# Binding a bacterial putative 2-hydroxyacid dehydrogenase

The target is a putative 2-hydroxyacid dehydrogenase from bacteria, possibly a single domain of it. Its site combines a strand, the loop that follows, and a helix with a nonpolar face bordered by charged residues.

Target sequence: MKIIANYGAGFNNIDVAAASARKIPVTNTPLVSTNATADLTWGLILAISRRIVEGDKNTRAGKFTGWAPLYHLGVEVTGKTLGIIGMGNIGKAVARRAKGFEMPIIYYSRTRLSPEEEKELNAEYRELDAVIRDADFLTFHLSYHPSLRHMIGAKELASMKKTAFLINAARGPLVDEQALLEALRNKTIAGAGLDVYEFEPAVTKGLEELDNVVLCPHLGNATIETRDQMADIAARNIVNVLKGERPISCVNPQIYE

Starting minibinder, 63 residues: MLIIDAEIDLEEDYSDEDLREIARNIKRYLRKYIYEDFGLDPDGDDYEERLKFKQPNGDTVHF

The binder's first strand pairs with the target strand, while its first helix lies along target residues 227 to 243. All structures and outcomes here are computed predictions, not laboratory measurements.

Each round makes substitutions in the current lead, the best binder so far, and is compared with it. Substitutions carry forward only when predicted binding improves.

## The helix contact and neighbouring loop

Round 1. What happens with E to F at position 12 and Y to K at position 29?

Result: Predicted binding is about the same. Binder K29 trades tyrosine's hydrogen bond to target D228 for salt bridges with D228 and D232. The binder's F12 hardly reaches the target, and its E11 loses a hydrogen bond to target N6, possibly offsetting the gain.

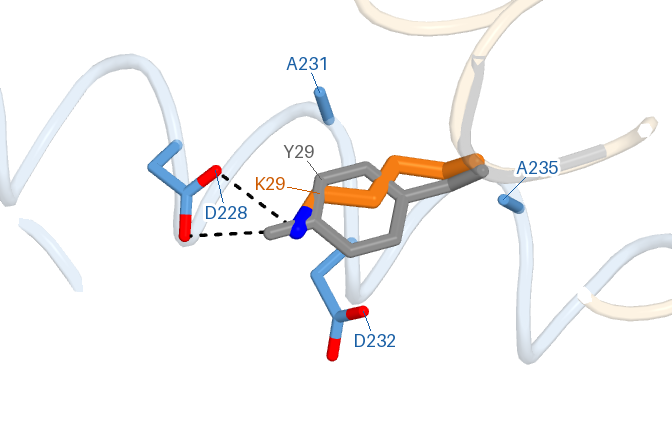
Y to K at position 29 beside target D228 and D232, with the old side chain gray, the new orange and target residues blue. Here and below, any dashes link polar atoms that lie close in one sampled model; some don't hold up in repeat predictions, and the text doesn't count them.

Round 2. How do E to L at position 7 and Y to D at position 29 fare?

Result: The predicted effect is negative. Binder L7 keeps the strand pairing, which uses backbone atoms. The likelier cause is binder D29, which gives up tyrosine's packing and brings a negative charge near target D232.

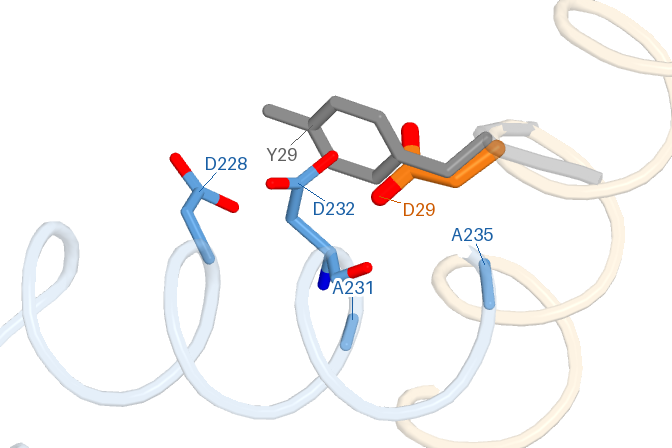
Y to D at position 29, with target D228 and D232.

Round 3. What follows from D to E at position 5, E to R at position 11 and E to M at position 12?

Result: Predicted binding changes little. Binder R11 hydrogen bonds to target N12 instead of N6 and still holds the G10 backbone. Binder positions 5 and 12 remain peripheral.

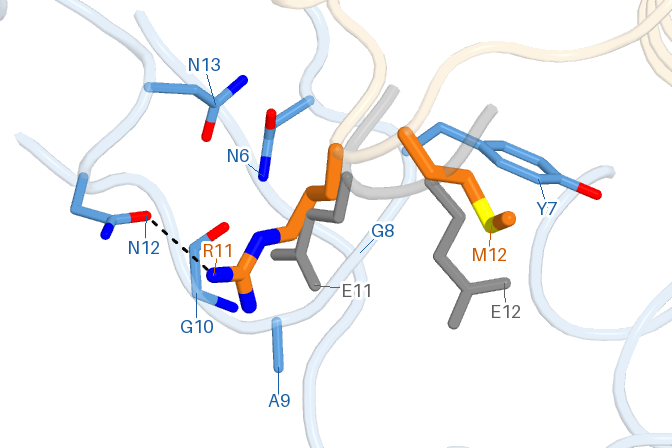
E to R at position 11 and E to M at position 12, with target N6, G10 and N12.

Round 4. What about I to D at position 4, I to F at position 26 and Y to L at position 29?

Result: This is expected to be a weaker binder. Position 4 loses its packing against target I238 and L242, and target D228 loses its bonds to binder positions 28 and 29. Wider packing by binder F26 apparently does not compensate.

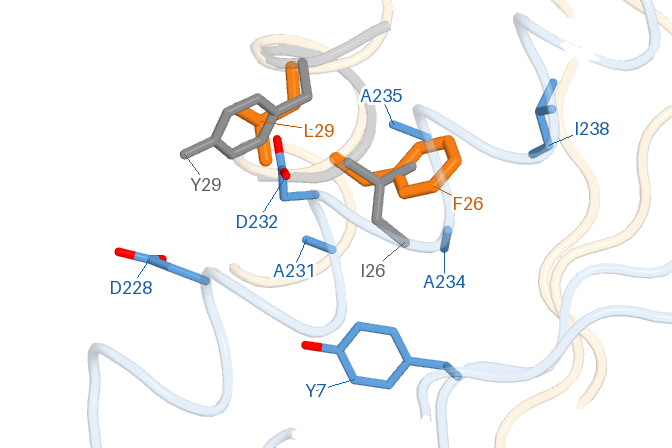
Y to L at position 29 and I to F at position 26, with target D228, A231 and I238.

Round 5. What do E to R at position 12 and Y to T at position 29 do?

Result: Predicted binding is weaker. Binder R12 gains a hydrogen bond to the target H218 backbone, but target D228 again loses both binder partners. Threonine may be too short to replace tyrosine.

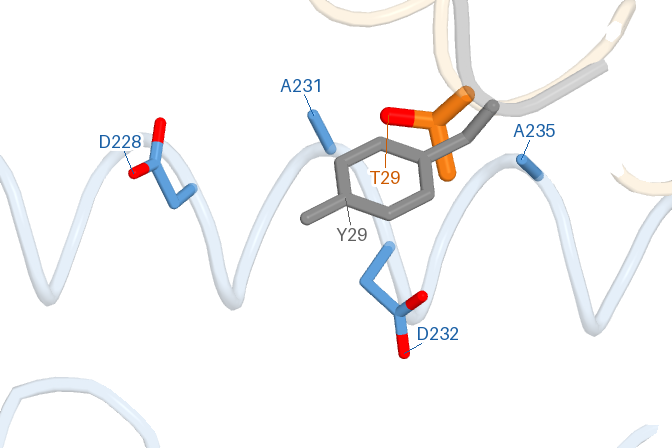
Y to T at position 29, with target D228, D232 and A235.

## The paired strand and its surroundings

Round 6. How does the design respond to E to G at position 7 and I to T at position 8?

Result: Predicted binding is far weaker. The binder cannot be placed reliably, so its contacts are unknown. Flexible glycine and a less hydrophobic neighbour may destabilize the pairing strand.

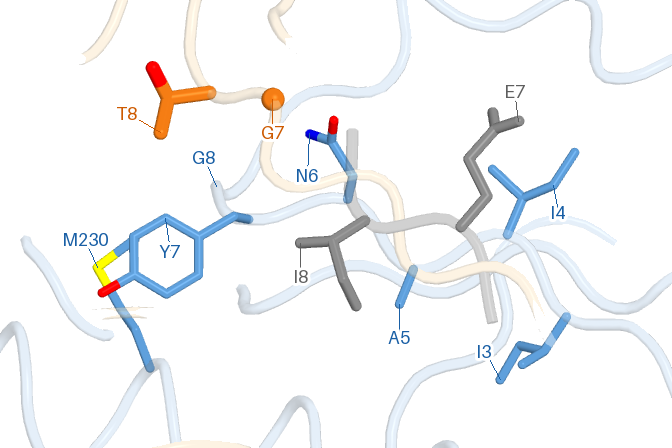
E to G at position 7 and I to T at position 8, overlaid on the earlier pose beside target I3, A5 and Y7.

Round 7. What comes of D to S at position 9 and L to I at position 30?

Result: The predicted effect is positive, and this becomes the current lead. Binder S9 retains the strand pairing and adds a hydrogen bond to target N13, while binder I30 covers target A235 and I238 as leucine did. The new bond may help, but neither substitution is tested alone.

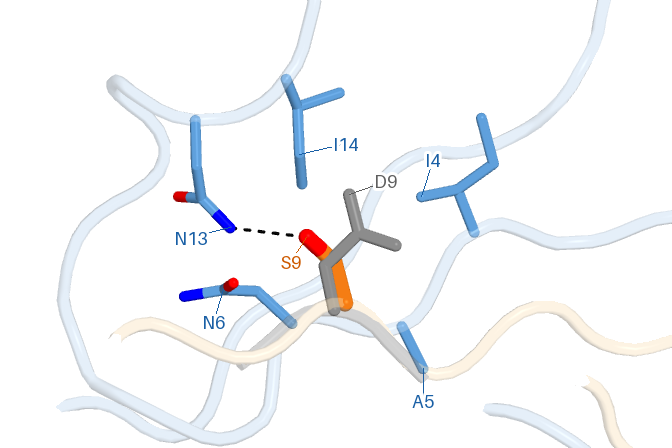
D to S at position 9, with target N6, N13 and I14.

Round 8. What happens with L to K at position 10, N to H at position 25 and I to V at position 34?

Result: A weaker binder is expected. Binder K10 loses leucine's packing against target Y7, and the shorter binder V34 falls out of contact. These losses may outweigh new packing between binder H25 and target D228 and A231.

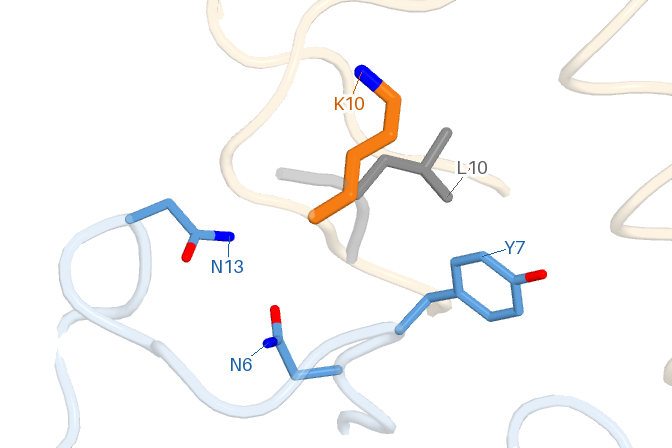
L to K at position 10, with target N6, Y7 and N13.

Round 9. How do A to G at position 6 and Y to E at position 29 fare?

Result: The predicted effect is strongly negative. Glycine removes the methyl group resting on target I238, and glutamate puts a like charge beside target D232. Both plausibly contribute.

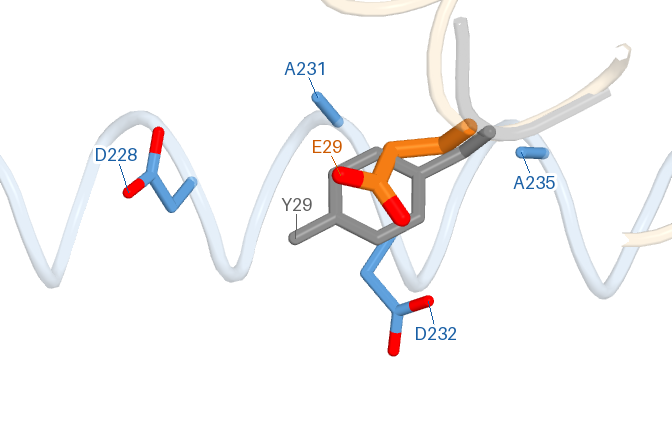
Y to E at position 29, with target D228 and D232.

Round 10. What about L to F at position 10 and F to I at position 38?

Result: The predicted effect is neutral. Binder F10 still lies against target Y7, and binder I38 against target L242 and K243, suggesting that both positions accept aromatic or aliphatic side chains.

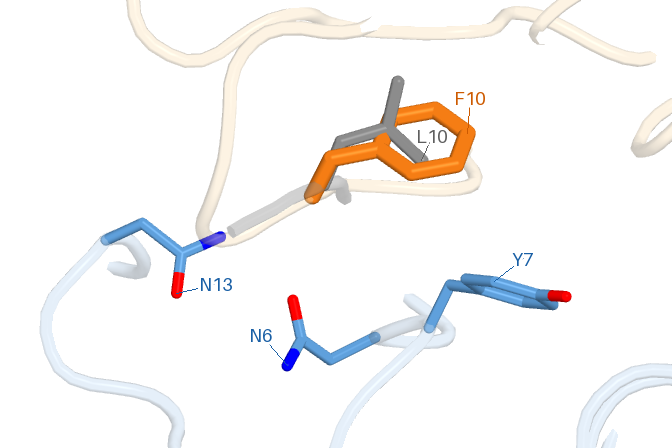
L to F at position 10, with target Y7 and N13.

Round 11. What follows from L to F at position 10, Y to K at position 29 and I to V at position 34?

Result: Predicted binding stays level. Binder K29 bridges target D228 and D232, and binder F10 keeps its contact with target Y7. Lost contacts with target I4 and N6, and the withdrawal of binder V34, may cancel any benefit.

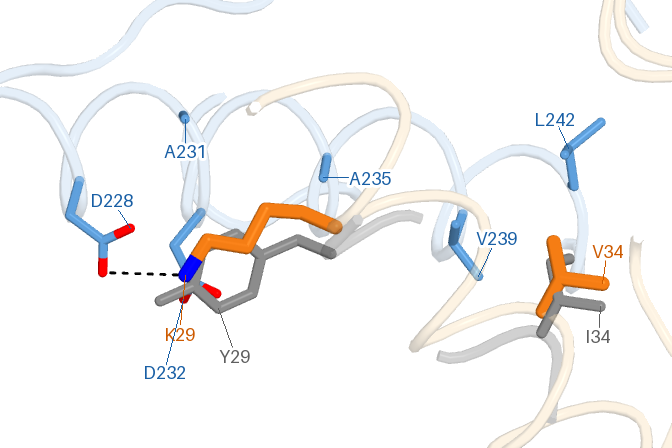
Y to K at position 29 and I to V at position 34, with target D228, D232 and V239.

## The nonpolar face of the target helix

Round 12. What do A to S at position 6 and I to F at position 26 do?

Result: Predicted binding is much weaker. Binder S6 still touches target I238 and binder F26 adds target A234, while binder I30 loses target I238. These modest shifts do not explain so large a drop, though a buried hydroxyl or a crowding ring might.

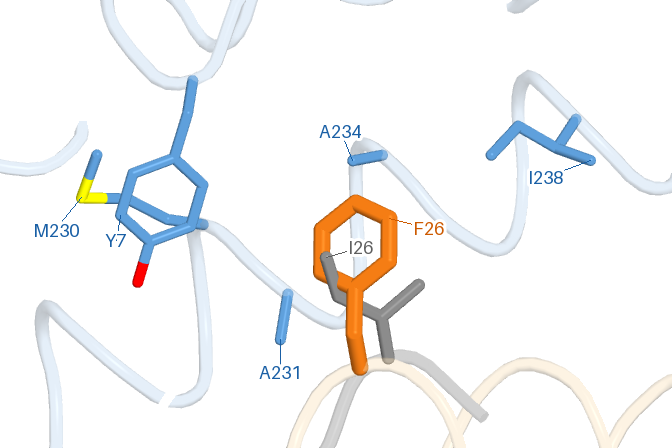
I to F at position 26, with target Y7, A231 and A234.

Round 13. What comes of L to K at position 2, I to E at position 8 and F to E at position 38?

Result: This is expected to be a far weaker binder. Binder positions 2 and 38 stop packing against target L242, and binder E8 sits near target A234 and I238. Charges probably suit this nonpolar surface poorly.

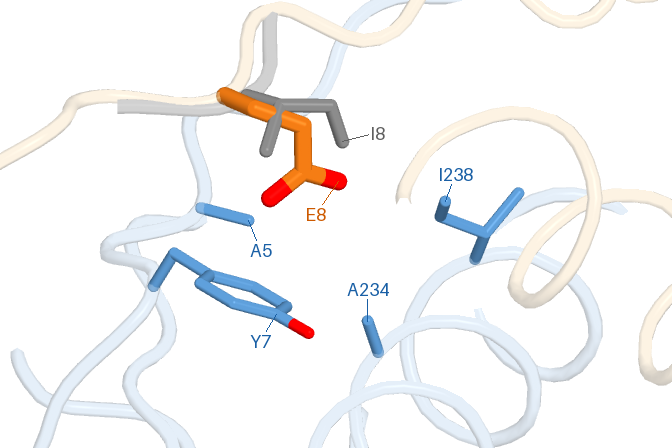
I to E at position 8, with target Y7, A234 and I238.

## The interface rim

Round 14. How do Y to N at position 29 and Y to H at position 33 fare?

Result: The predicted effect is negative. The smaller side chains lose the tyrosines' hydrogen bonds to target D228 and D232 and their packing against A231 and A235. Salt bridges to target D228 and R236 also vanish. Reach appears to matter here.

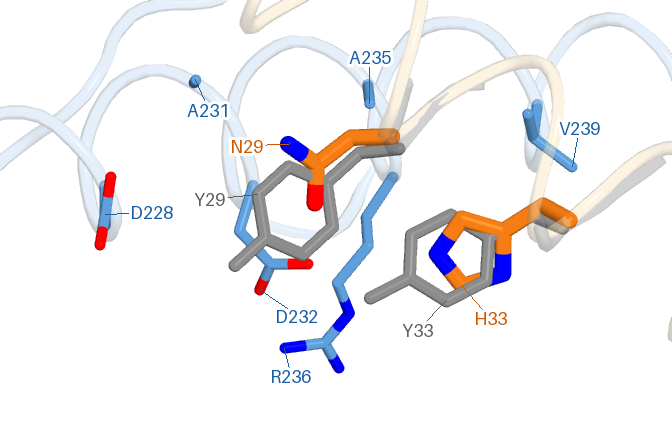
Y to H at position 33 and Y to N at position 29, with target D232, R236 and V239.

Round 15. What happens with E to D at position 7 and E to R at position 21?

Result: Predicted binding is essentially unchanged. Binder D7 preserves the backbone bonds to target I3 and A5, and binder position 21 stays out of contact.

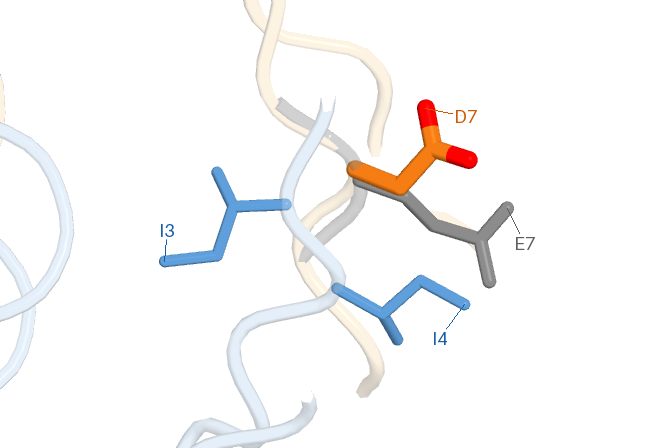
E to D at position 7, with target I3 and I4.

Round 16. What about I to P at position 3, R to A at position 20 and Y to K at position 29?

Result: Predicted binding is stronger, making this the current lead. Binder K29 bridges target D228 and D232 and reaches A235, while binder Y33 and I34 gain packing against target D232 and V239, respectively. Because earlier rounds with K29 are neutral, binder P3 or A20 may help indirectly, though neither holds a lasting target contact.

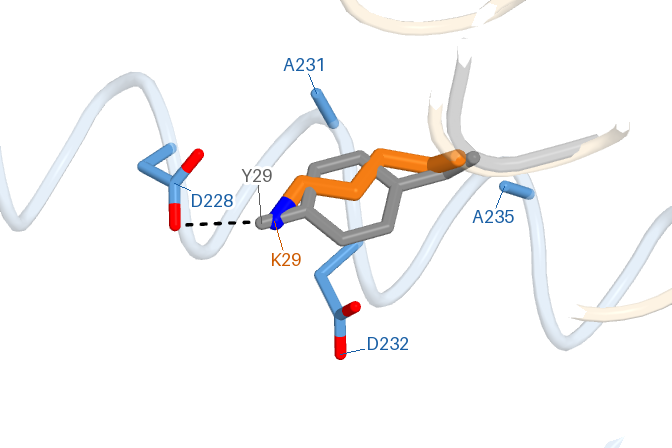
Y to K at position 29, with target D228, D232 and A235.

Round 17. What follows from I to V at position 4, L to F at position 10 and E to F at position 12?

Result: Similar binding is expected. Binder V4 and F10 preserve packing against target L242 and Y7, respectively, and binder F12 finds no steady partner.

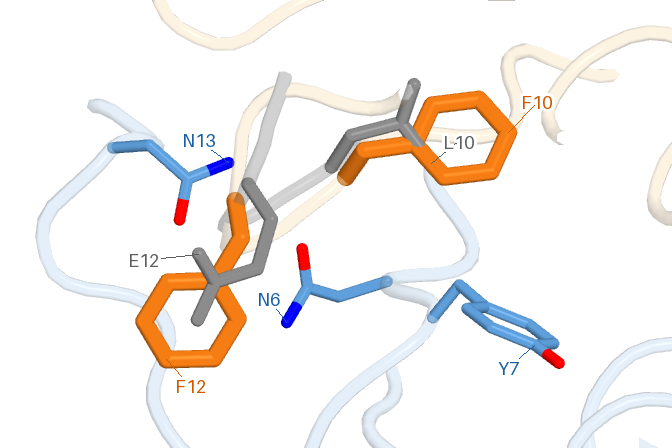
L to F at position 10 and E to F at position 12, with target N6, Y7 and N13.

## The whole interface

The best design comes from round 16 and combines its three substitutions with the two from round 7. Its interface is confidently modelled, and its predicted binding is far stronger than the starting design's.

Final sequence: MLPIDAEISLEEDYSDEDLAEIARNIKRKIRKYIYEDFGLDPDGDDYEERLKFKQPNGDTVHF

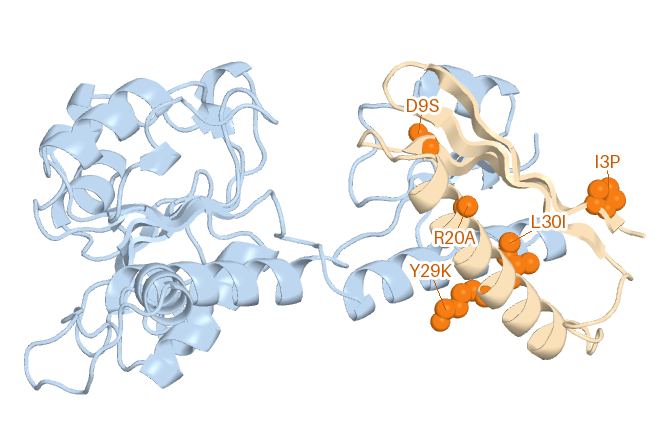
The final complex, with the target pale blue, the binder pale orange and side chains that differ from the start as orange spheres.

The predictions favor an intact binder strand pairing through positions 7 and 9, with serine at 9 reaching target N13. They favor nonpolar side chains at binder positions 4, 8, 26, 30, 34 and 38, alanine at 6, and leucine or phenylalanine at 10 against target Y7. Opposite target D228 and D232, they favor long side chains offering salt bridges or hydrogen bonds: arginine at 28, lysine or tyrosine at 29, and tyrosine at 33.

Since every round combines substitutions, individual preferences remain inferences. The predictions argue against glycine in the binder strand, charges facing target I238 and L242, phenylalanine at binder position 26, and acidic or short side chains at binder position 29.